A binder for this site on bacterial acyl carrier protein faced a mixed surface: greasy side chains, mostly on helices, lying beside negatively charged glutamates. Covering the greasy patch sheds water profitably, but burying a nearby charge without a partner is costly.

Target sequence: MTNIEKYNNAFVEVFGVEIAVLDDGFSKDSVDAWDSVHQLNIIALLEESLDIMFDPEDIMEFTSYGKGREILKKYDVEL

Starting antibody Fv: VH: QVQLVQSGAEVKKPGASVKVSCKAFGYSFILYTIHWVRQAPGQGLEWVGWILAYDGDTNYAQKFQGRVTMTRDTSISTAYMELSRLRSDDTAVYYCARAFPLRTELDIWGQGTMVTVSS VL: DIQMTQSPSSVSASVGDRVTIACRASESITNGVNWYQQRPGKAPQLLIYATTKLESGVPSRFSGSGSGTDFTLTINSLQPEDFATYYCQQGDDGRLTFGGGTKLEIK

Structure prediction before any mutation:
């Protein structure tokens, strides 16, 4: 799988949504199901699939699809 | 490389407490739930509870409510289970095991810690 | 809590045999059932999660199926290393329960 496929699949798996709803506005503020446990699950899946380890502050700030894409630049992951 | 390493065997008298540690290696400790599962000699597996490393939230099996305390120290990637007012039927191997948040399967297990409670 | 009833409690079989182990929940399960193998003196190891999915590194002779209250683990063509104790487990409502175990012994 490509990196963008891995990225999208983490959201699909945790939230049960279709890829078509994923955009930079998909966030903790706009998605009722998005709580801390779902956020941790996204991040755990990405660490395993992308073979990276997020810094603690990046874990806390990973509050949207768009933010996540920006954070991944720090880890040299191209989406 | 991903592994959970537990503290060594303990021998305790009835009425004492025991604290077992579980140190995580090779993954981001704060992202996962640590479960504790025990197994009395010759018996099956019994769930004790879980702790979410991120915020320390816990859920205990009803049987252990009031006697078990689960904590963690994120600076050393270590979870703890303390069981108080020990009795002989608490004699068991105590395992820690990892789960993804919101998942029910225990994918990585520690080696187990034998706790023996005898007079 | 949801009770998990596992049967048989033990089974004797030969290398090459096919074995089926059953697990029944006291009420319907939506998160699926997980299966573990435990060799004597060792920690349990995850074999199958979400009822049907093989954990990485688990041989394809292991399979899981079921829905609702009835779940099975099947081992095709038993190997010497498969003689162990097997546990089913559910975790609906965030509380885990295990079946009583099935000891698979060499005939």
């Amino acid at each position: 799988m490509t990196n963008i496929e891995k990225y999208n699949n983490a959201f699909v798996e945790v939230f049960g949504v279709e890829i078509a709803v994923l955009d930079d506005g998909f966030s903790k503020d706009s998605v009722d199901a998005w709580d801390s446990v779902h956020q941790l699950n996204i991040i755990a899946l990405l660490e395993e699939s992308l073979d990276i380890m997020f810094d603690p502050e990046d874990i806390m700030e990973f509050t949207s699809y768009g933010k996540g894409r920006e954070i991944l630049k720090k880890y040299d992951v191209e989406l | 490389q991903v592994q959970l390493v537990q503290s060594g065997a303990e021998v305790k008298k009835p009425g004492a407490s025991v604290k077992v540690s579980c140190k995580a290696f090779g993954y981001s400790f704060i992202l996962y739930t640590i479960h504790w599962v025990r197994q009395a000699p010759g018996q099956g597996l019994e769930w004790v509870g879980w702790i979410l490393a991120y915020d320390g939230d816990t859920n205990y099996a009803q049987k252990f409510q009031g006697r078990v305390t689960m904590t963690r120290d994120t600076s050393i990637s270590t979870a703890y289970m303390e069981l108080s007012r020990l009795r002989s039927d608490d004699t068991a191997v105590y395992y820690c095991a990892r789960a993804f948040p919101l998942r029910t399967e225990l994918d990585i297990w520690g080696q187990g810690t034998m706790v023996t409670v005898s007079s | 809590d949801i009770q998990m009833t596992q049967s048989p409690s033990s089974v004797s079989a030969s290398v090459g045999d096919r074995v089926t182990i059953a697990c029944r929940a006291s009420e319907s399960i939506t998160n699926g059932v997980n299966w573990y193998q435990q060799r004597p003196g060792k920690a349990p190891q995850l074999l199958i999660y979400a009822t049907t999915k093989l954990e990485s590194g688990v041989p394809s002779r292991f399979s899981g199926s079921g829905s609702g209250t009835d779940f099975t683990l099947t081992i095709n063509s038993l190997q010497p290393e498969d003689f162990a104790t097997y546990y089913c487990q559910q975790g609906d409502d965030g509380r885990l329960t295990f079946g009583g175990g099935t000891k698979l012994e060499i005939k």

All structures and changes in binding described here were computed, not measured. Binder residues carry H: for the heavy chain or L: for the light, and target residues have no prefix. Numbering runs sequentially along each chain rather than following an antibody scheme. Each variant was compared with the parent, the best design up to that point.

## Variant 1: H:S28Y

H:S28Y replaced a serine in CDR-H1, the first heavy-chain binding loop, that hydrogen-bonded to E47. The variant was predicted to engage the target far less tightly than the parent. It could not be placed reliably, though a tyrosine ring may simply have been too bulky here.

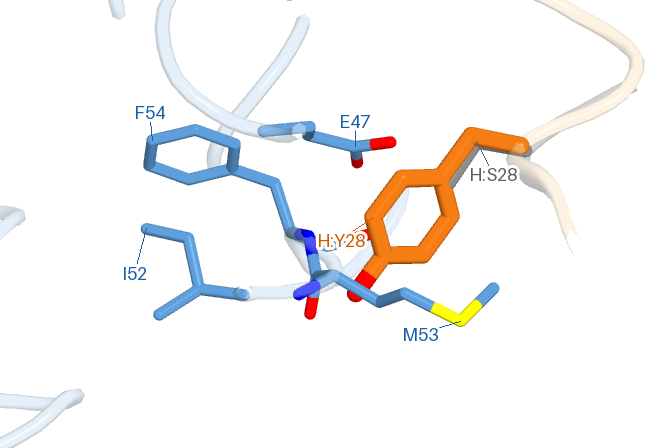
H:S28Y is overlaid on the parent's pose near E47, M53 and F54, with the old side chain gray, the new one orange and target residues blue. In every panel, a dashed line is a polar contact in that particular model; only those that persist from model to model count as bonds in the text.

## Variant 2: H:Y32L, H:Y54L

These edits put leucines in place of H:Y32, which rested on A44, and H:Y54 in CDR-H2, which covered L40 and M60. Modelled engagement was greatly reduced. No dependable complex emerged, and either ring's loss could have been responsible.

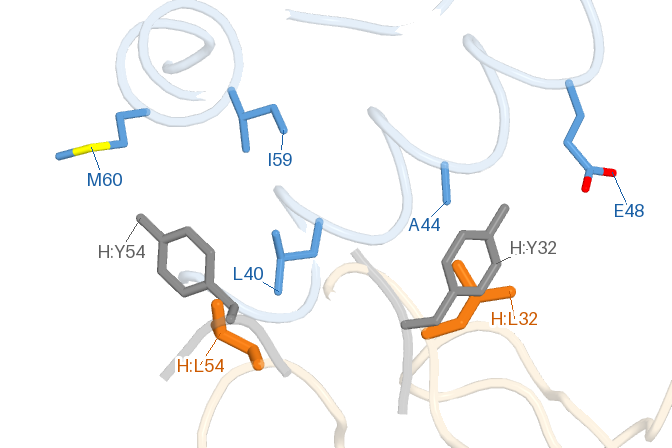
H:Y54L and H:Y32L are shown with L40, A44 and M60.

## Variant 3: H:Y54P, H:L102V

H:Y54P removed the ring over L40 and M60, while H:L102V shortened a CDR-H3 leucine lying against V37 and H38. Predicted affinity trailed the parent's by a wide margin. The binding geometry was uncertain; proline may have distorted its loop, or valine may have lacked reach.

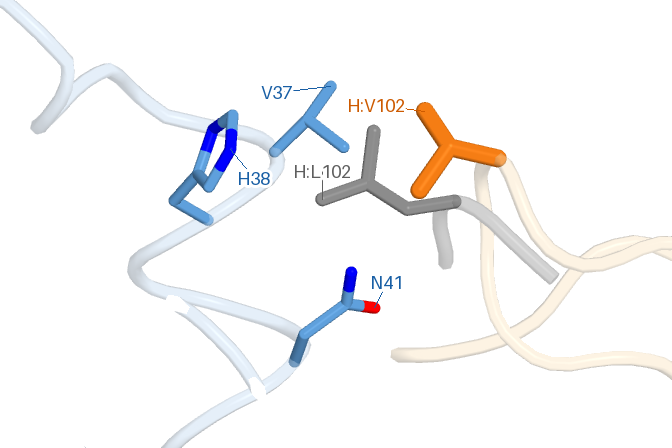
H:L102V is shown with V37, H38 and N41.

## Variant 4: H:L52F

H:L52F enlarged a CDR-H2 leucine that touched L40. With this edit, binding was expected to weaken sharply. No trustworthy pose resulted, perhaps because the space beside L40 could not accommodate a rigid ring.

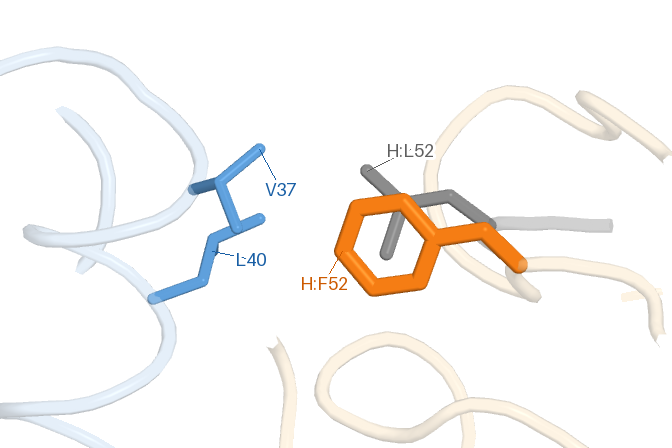
H:L52F is shown beside V37 and L40.

## Variant 5: H:Y27W, H:I30F, H:Y54M

Before these edits, H:Y27 grazed M53, H:I30 sat against I59, and H:Y54 covered L40 and M60. The prediction flagged a loss of affinity. H:W27 still grazed M53, but H:F30 left I59 and only brushed L40, H:M54 kept L40 alone, and H:L52 lost L40. Thinner hydrophobic coverage was the likely cost.

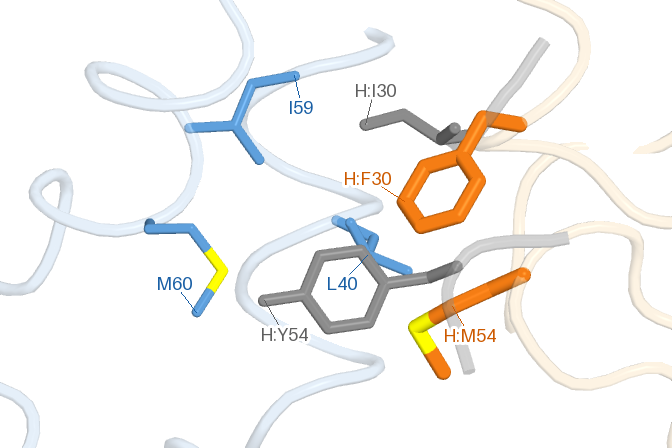
H:Y54M and H:I30F are shown with L40, I59 and M60.

## Variant 6: H:L31V, H:F100W

H:L31V trimmed a CDR-H1 leucine touching L40, I43, A44, E47 and I59, while H:F100W enlarged the CDR-H3 ring over A44, L45 and E48. The predicted interaction was favoured, and this variant became the parent.

Valine kept L40, I43 and A44, and tryptophan kept the old ring's partners. H:I30 gained P56, H:Y54 gained S36 and H:L102 gained N41. This packing apparently outweighed losing the salt bridges from H:R98 to E48 and H:R103 to E13, plus the backbone hydrogen bond from H:P101 to N41. Neither edit was tested alone.

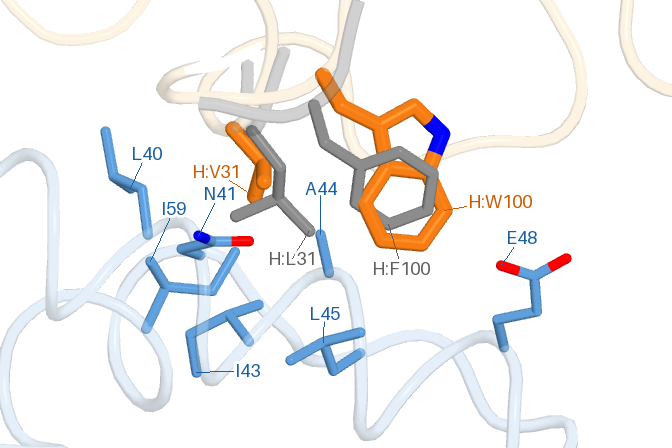
H:L31V and H:F100W are shown with L40, I43, A44, L45 and E48.

## Variant 7: H:V31L, H:A99G, H:W100F

H:V31L and H:W100F reverted the residues covering L40, I43, A44, L45 and E48, and H:A99G changed one with no stable target contact. The variant was computed to bind less tightly than the parent. Leucine regained E47 and I59, and the H:R98 salt bridge returned, but packing on P56 and S36 went, as did that of H:P101 on L40. Those losses, or a floppier loop from glycine, may explain the result.

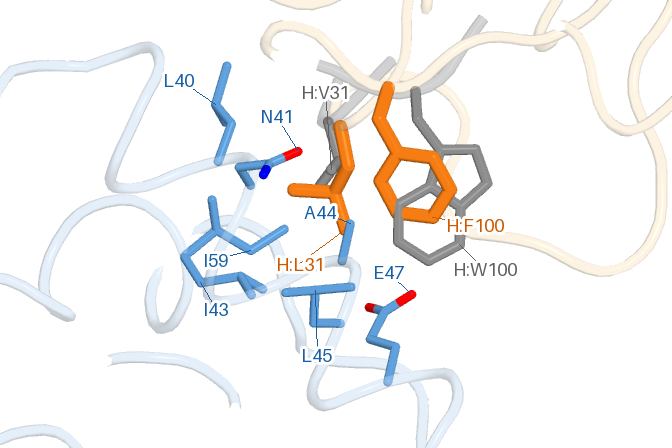
H:V31L and H:W100F are shown with L40, A44, L45 and I59.

## Variant 8: H:S28Y, H:I30F, H:V31L

These CDR-H1 edits replaced the serine bonded to E47, the isoleucine on P56 and I59, and the valine on L40, I43 and A44. Predicted engagement fell steeply. There was no reliable structure to inspect, but H:S28Y was a plausible cause, having done similar damage alone.

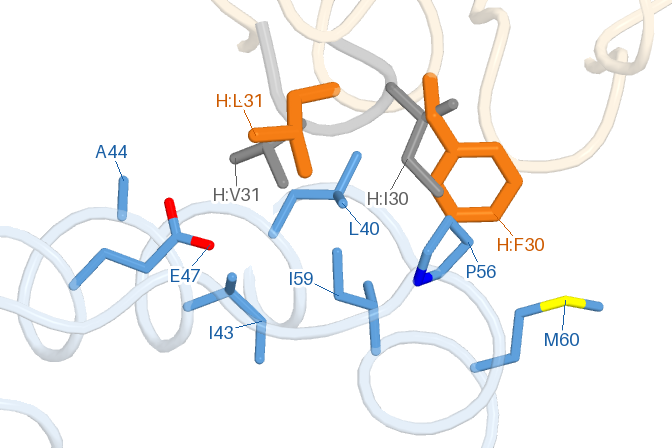
H:V31L and H:I30F are shown with L40, I43, P56 and I59.

## Variant 9: H:Y27I, H:S28N, H:Y54H

In the parent, H:Y27 skimmed M53, H:S28 bonded to E47, and H:Y54 spanned S36, L40 and M60. With all three edited, modelled affinity trailed the parent's. H:I27 still skimmed M53, and H:N28 kept the E47 bond while adding packing on E47 and M53 and a hydrogen bond to the F54 backbone. However, H:H54 held only L40, which H:L52 lost, so weaker CDR-H2 packing may have outweighed those gains.

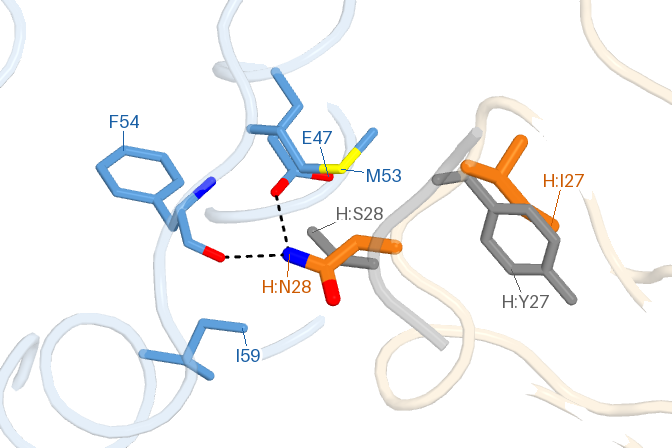
H:S28N and H:Y27I are shown with E47, M53 and F54.

## Variant 10: H:V31L, H:Y32F, H:W100F

These edits changed three residues converging on A44, restoring the starting leucine and phenylalanine and removing the hydroxyl of H:Y32. Binding was expected to weaken. H:F32 stayed on A44, and the starting salt bridges and N41 hydrogen bond returned, but the packing gained in variant 6 disappeared. Again, packing seemed to matter more than those polar links.

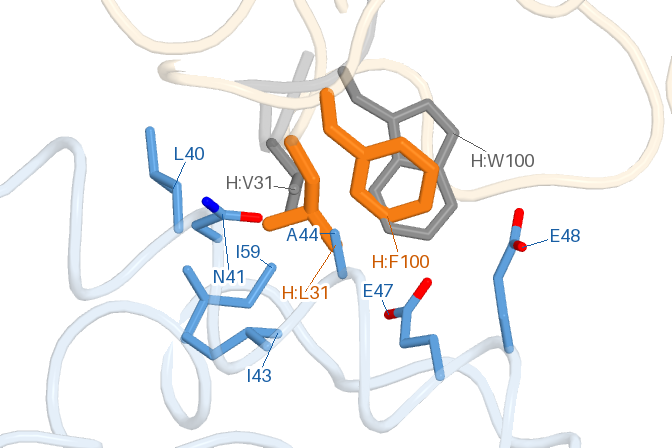
H:V31L and H:W100F are shown with I43, A44, E48 and I59.

## Variant 11: H:V31L, H:W100F, H:P101V

The same reversions around A44 came with H:P101V, which replaced a CDR-H3 proline nestled against L40 and N41. The calculation flagged a large affinity loss and gave no dependable pose. Since the reversions cost less in variants 7 and 10, the proline probably mattered, perhaps by holding the loop in shape.

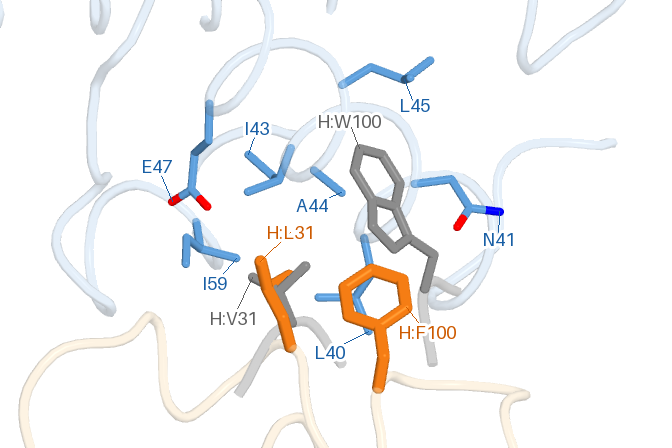
H:V31L and H:W100F are shown with L40, N41, A44 and L45.

## Variant 12: H:G26F, H:W100H

H:G26F replaced a CDR-H1 glycine at the fringe of M53, and H:W100H shrank the ring over A44, L45 and E48. The modelled interaction was strongly disfavoured. H:F26 remained marginal, while H:H100 kept A44 and hydrogen-bonded to E48 but lost L45. A small polar ring probably covered this patch poorly, though losing glycine's backbone freedom could also have hurt.

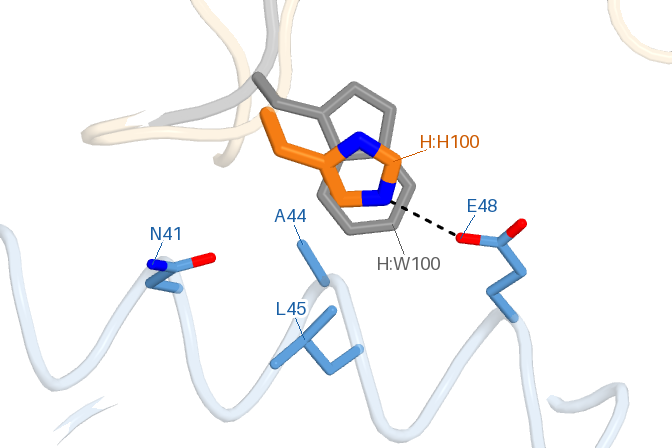
H:W100H is shown with N41, A44, L45 and E48.

## Variant 13: H:A53P

H:A53P changed a CDR-H2 alanine with no lasting target contact. The variant was predicted to engage more tightly and became the parent. Proline made no steady contact either, but neighbouring H:Y54 gained I59. Because proline restricts the backbone, it may have steadied the loop in a shape suited to binding.

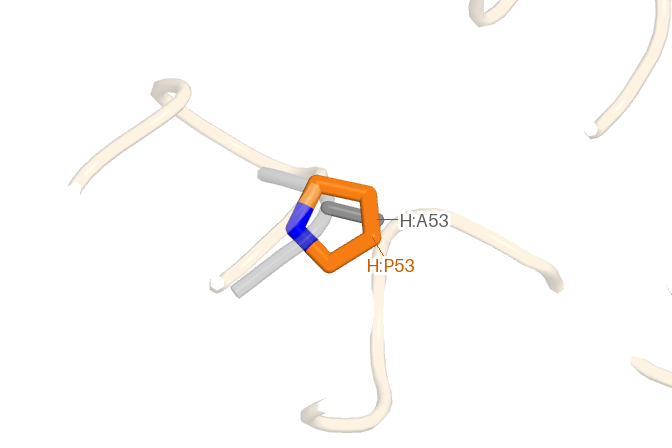
H:A53P is shown with no target residue close enough to draw.

## Variant 14: L:K53N

L:K53N removed a positive charge from a CDR-L2 position without a regular target partner. Predicted engagement was comparable to the parent's, and the edit was not kept. Asparagine also stayed clear of the target, which likely explains the indifference.

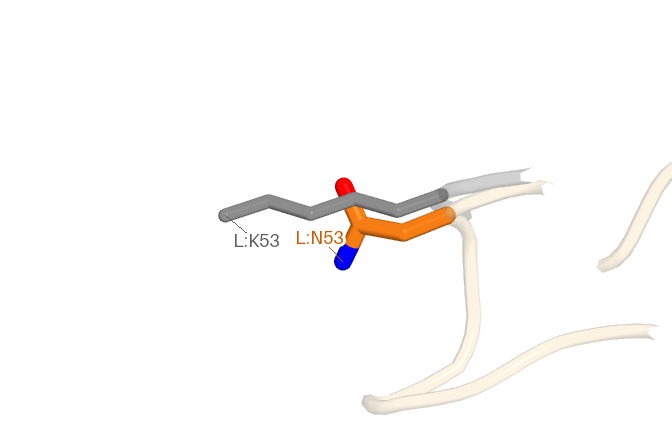
L:K53N is shown with no target residue in drawing range.

## Variant 15: H:Y32R, H:W100F, L:E55Q

H:Y32R replaced the tyrosine on A44, H:W100F reduced the ring over A44, L45 and E48, and L:E55Q neutralised a CDR-L2 residue outside the interface. Predicted affinity exceeded the parent's, and all three edits were carried forward.

H:R32 kept A44, and H:F100 covered N41, A44 and L45. H:V31 gained I59 as H:Y54 lost it, H:I30 left P56, and the H:L102 backbone hydrogen-bonded to N41. H:D107 came close to the like-charged E48. A more positive binder may have suited this acidic target, although H:R32 formed no salt bridge and no edit was isolated.

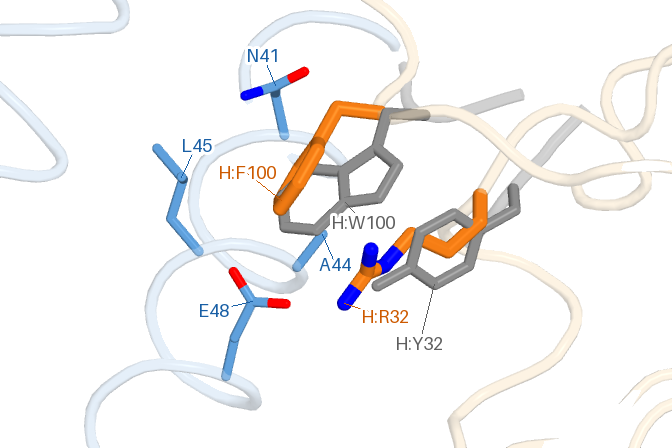
H:W100F and H:Y32R are shown with N41, A44, L45 and E48.

## Variant 16: H:R32K, H:D107F

H:R32K swapped the arginine on A44, and H:D107F removed the CDR-H3 negative charge near E48. Binding was expected to weaken greatly. Lysine kept A44 and formed a salt bridge with E48, which H:F107 only brushed, but H:P101 lost both L40 and N41. The better charge pairing may have come at the price of unseating CDR-H3.

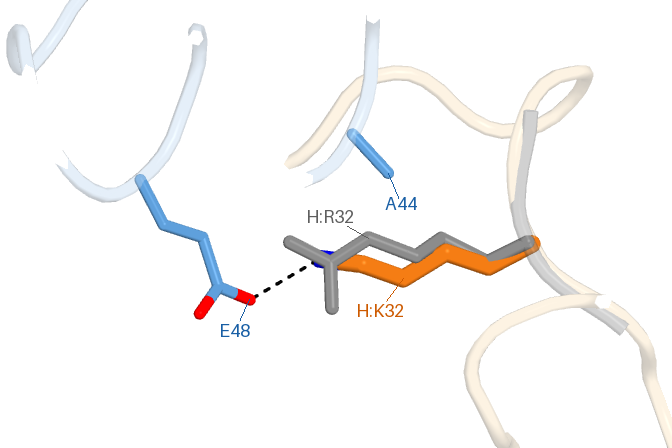
H:R32K is shown with A44 and E48.

## Variant 17: H:R32Y, H:F100K, H:R103K

These edits replaced the arginine on A44, the ring over N41, A44 and L45, and an arginine that bridged to E13 in this parent. The prediction flagged a severe affinity loss. H:Y32 kept A44, but H:K100 traded its packing for a salt bridge with E48, H:K103 lost E13, and H:L102 let go of N41. Uncovering the hydrophobic patch probably contributed.

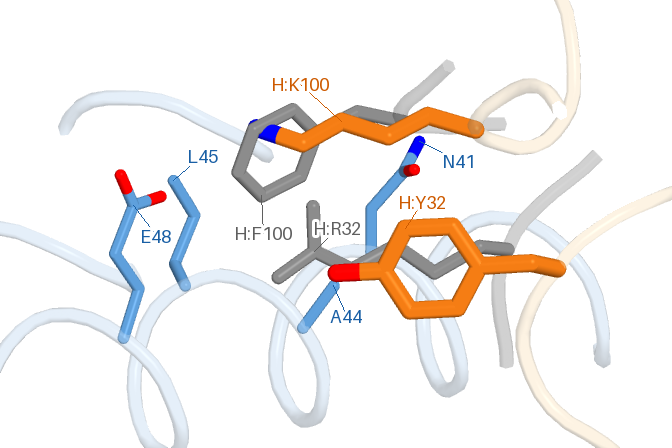
H:F100K and H:R32Y are shown with N41, A44, L45 and E48.

## What the predictions favoured

The best design was variant 15, predicted to bind far better than the start. It carried H:L31V, H:Y32R, H:A53P and L:E55Q.

Final sequence: VH: QVQLVQSGAEVKKPGASVKVSCKAFGYSFIVRTIHWVRQAPGQGLEWVGWILPYDGDTNYAQKFQGRVTMTRDTSISTAYMELSRLRSDDTAVYYCARAFPLRTELDIWGQGTMVTVSS VL: DIQMTQSPSSVSASVGDRVTIACRASESITNGVNWYQQRPGKAPQLLIYATTKLQSGVPSRFSGSGSGTDFTLTINSLQPEDFATYYCQQGDDGRLTFGGGTKLEIK

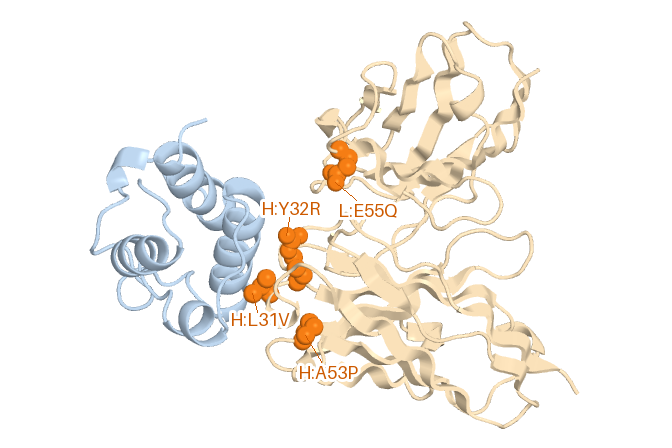
The final complex is shown with the target pale blue, the binder pale orange and side chains that differ from the start as orange spheres.

The predictions favoured a closely fitted, largely hydrophobic heavy-chain surface. Aliphatic H:I30, H:V31 and H:L52 and aromatic H:Y54 together covered L40, I43, A44 and I59, with H:P53 probably bracing CDR-H2. Position H:100 suited a nonpolar ring, phenylalanine or tryptophan depending on the accompanying edits, over A44 and L45. Beside it, H:P101 held L40 and N41, and H:L102 held V37, H38 and N41. Among polar residues, small H:S28 bonded to E47 and the F54 backbone, H:R103 paired with E13, and H:R32 added positive charge while still touching A44.

The predictions argued against bulky rings at H:28 and H:52 and, less directly because the edits came in groups, against replacing H:Y54 or H:P101 or making H:100 polar. They repeatedly disfavoured variants that gained a polar bond to E48 while giving up hydrophobic packing.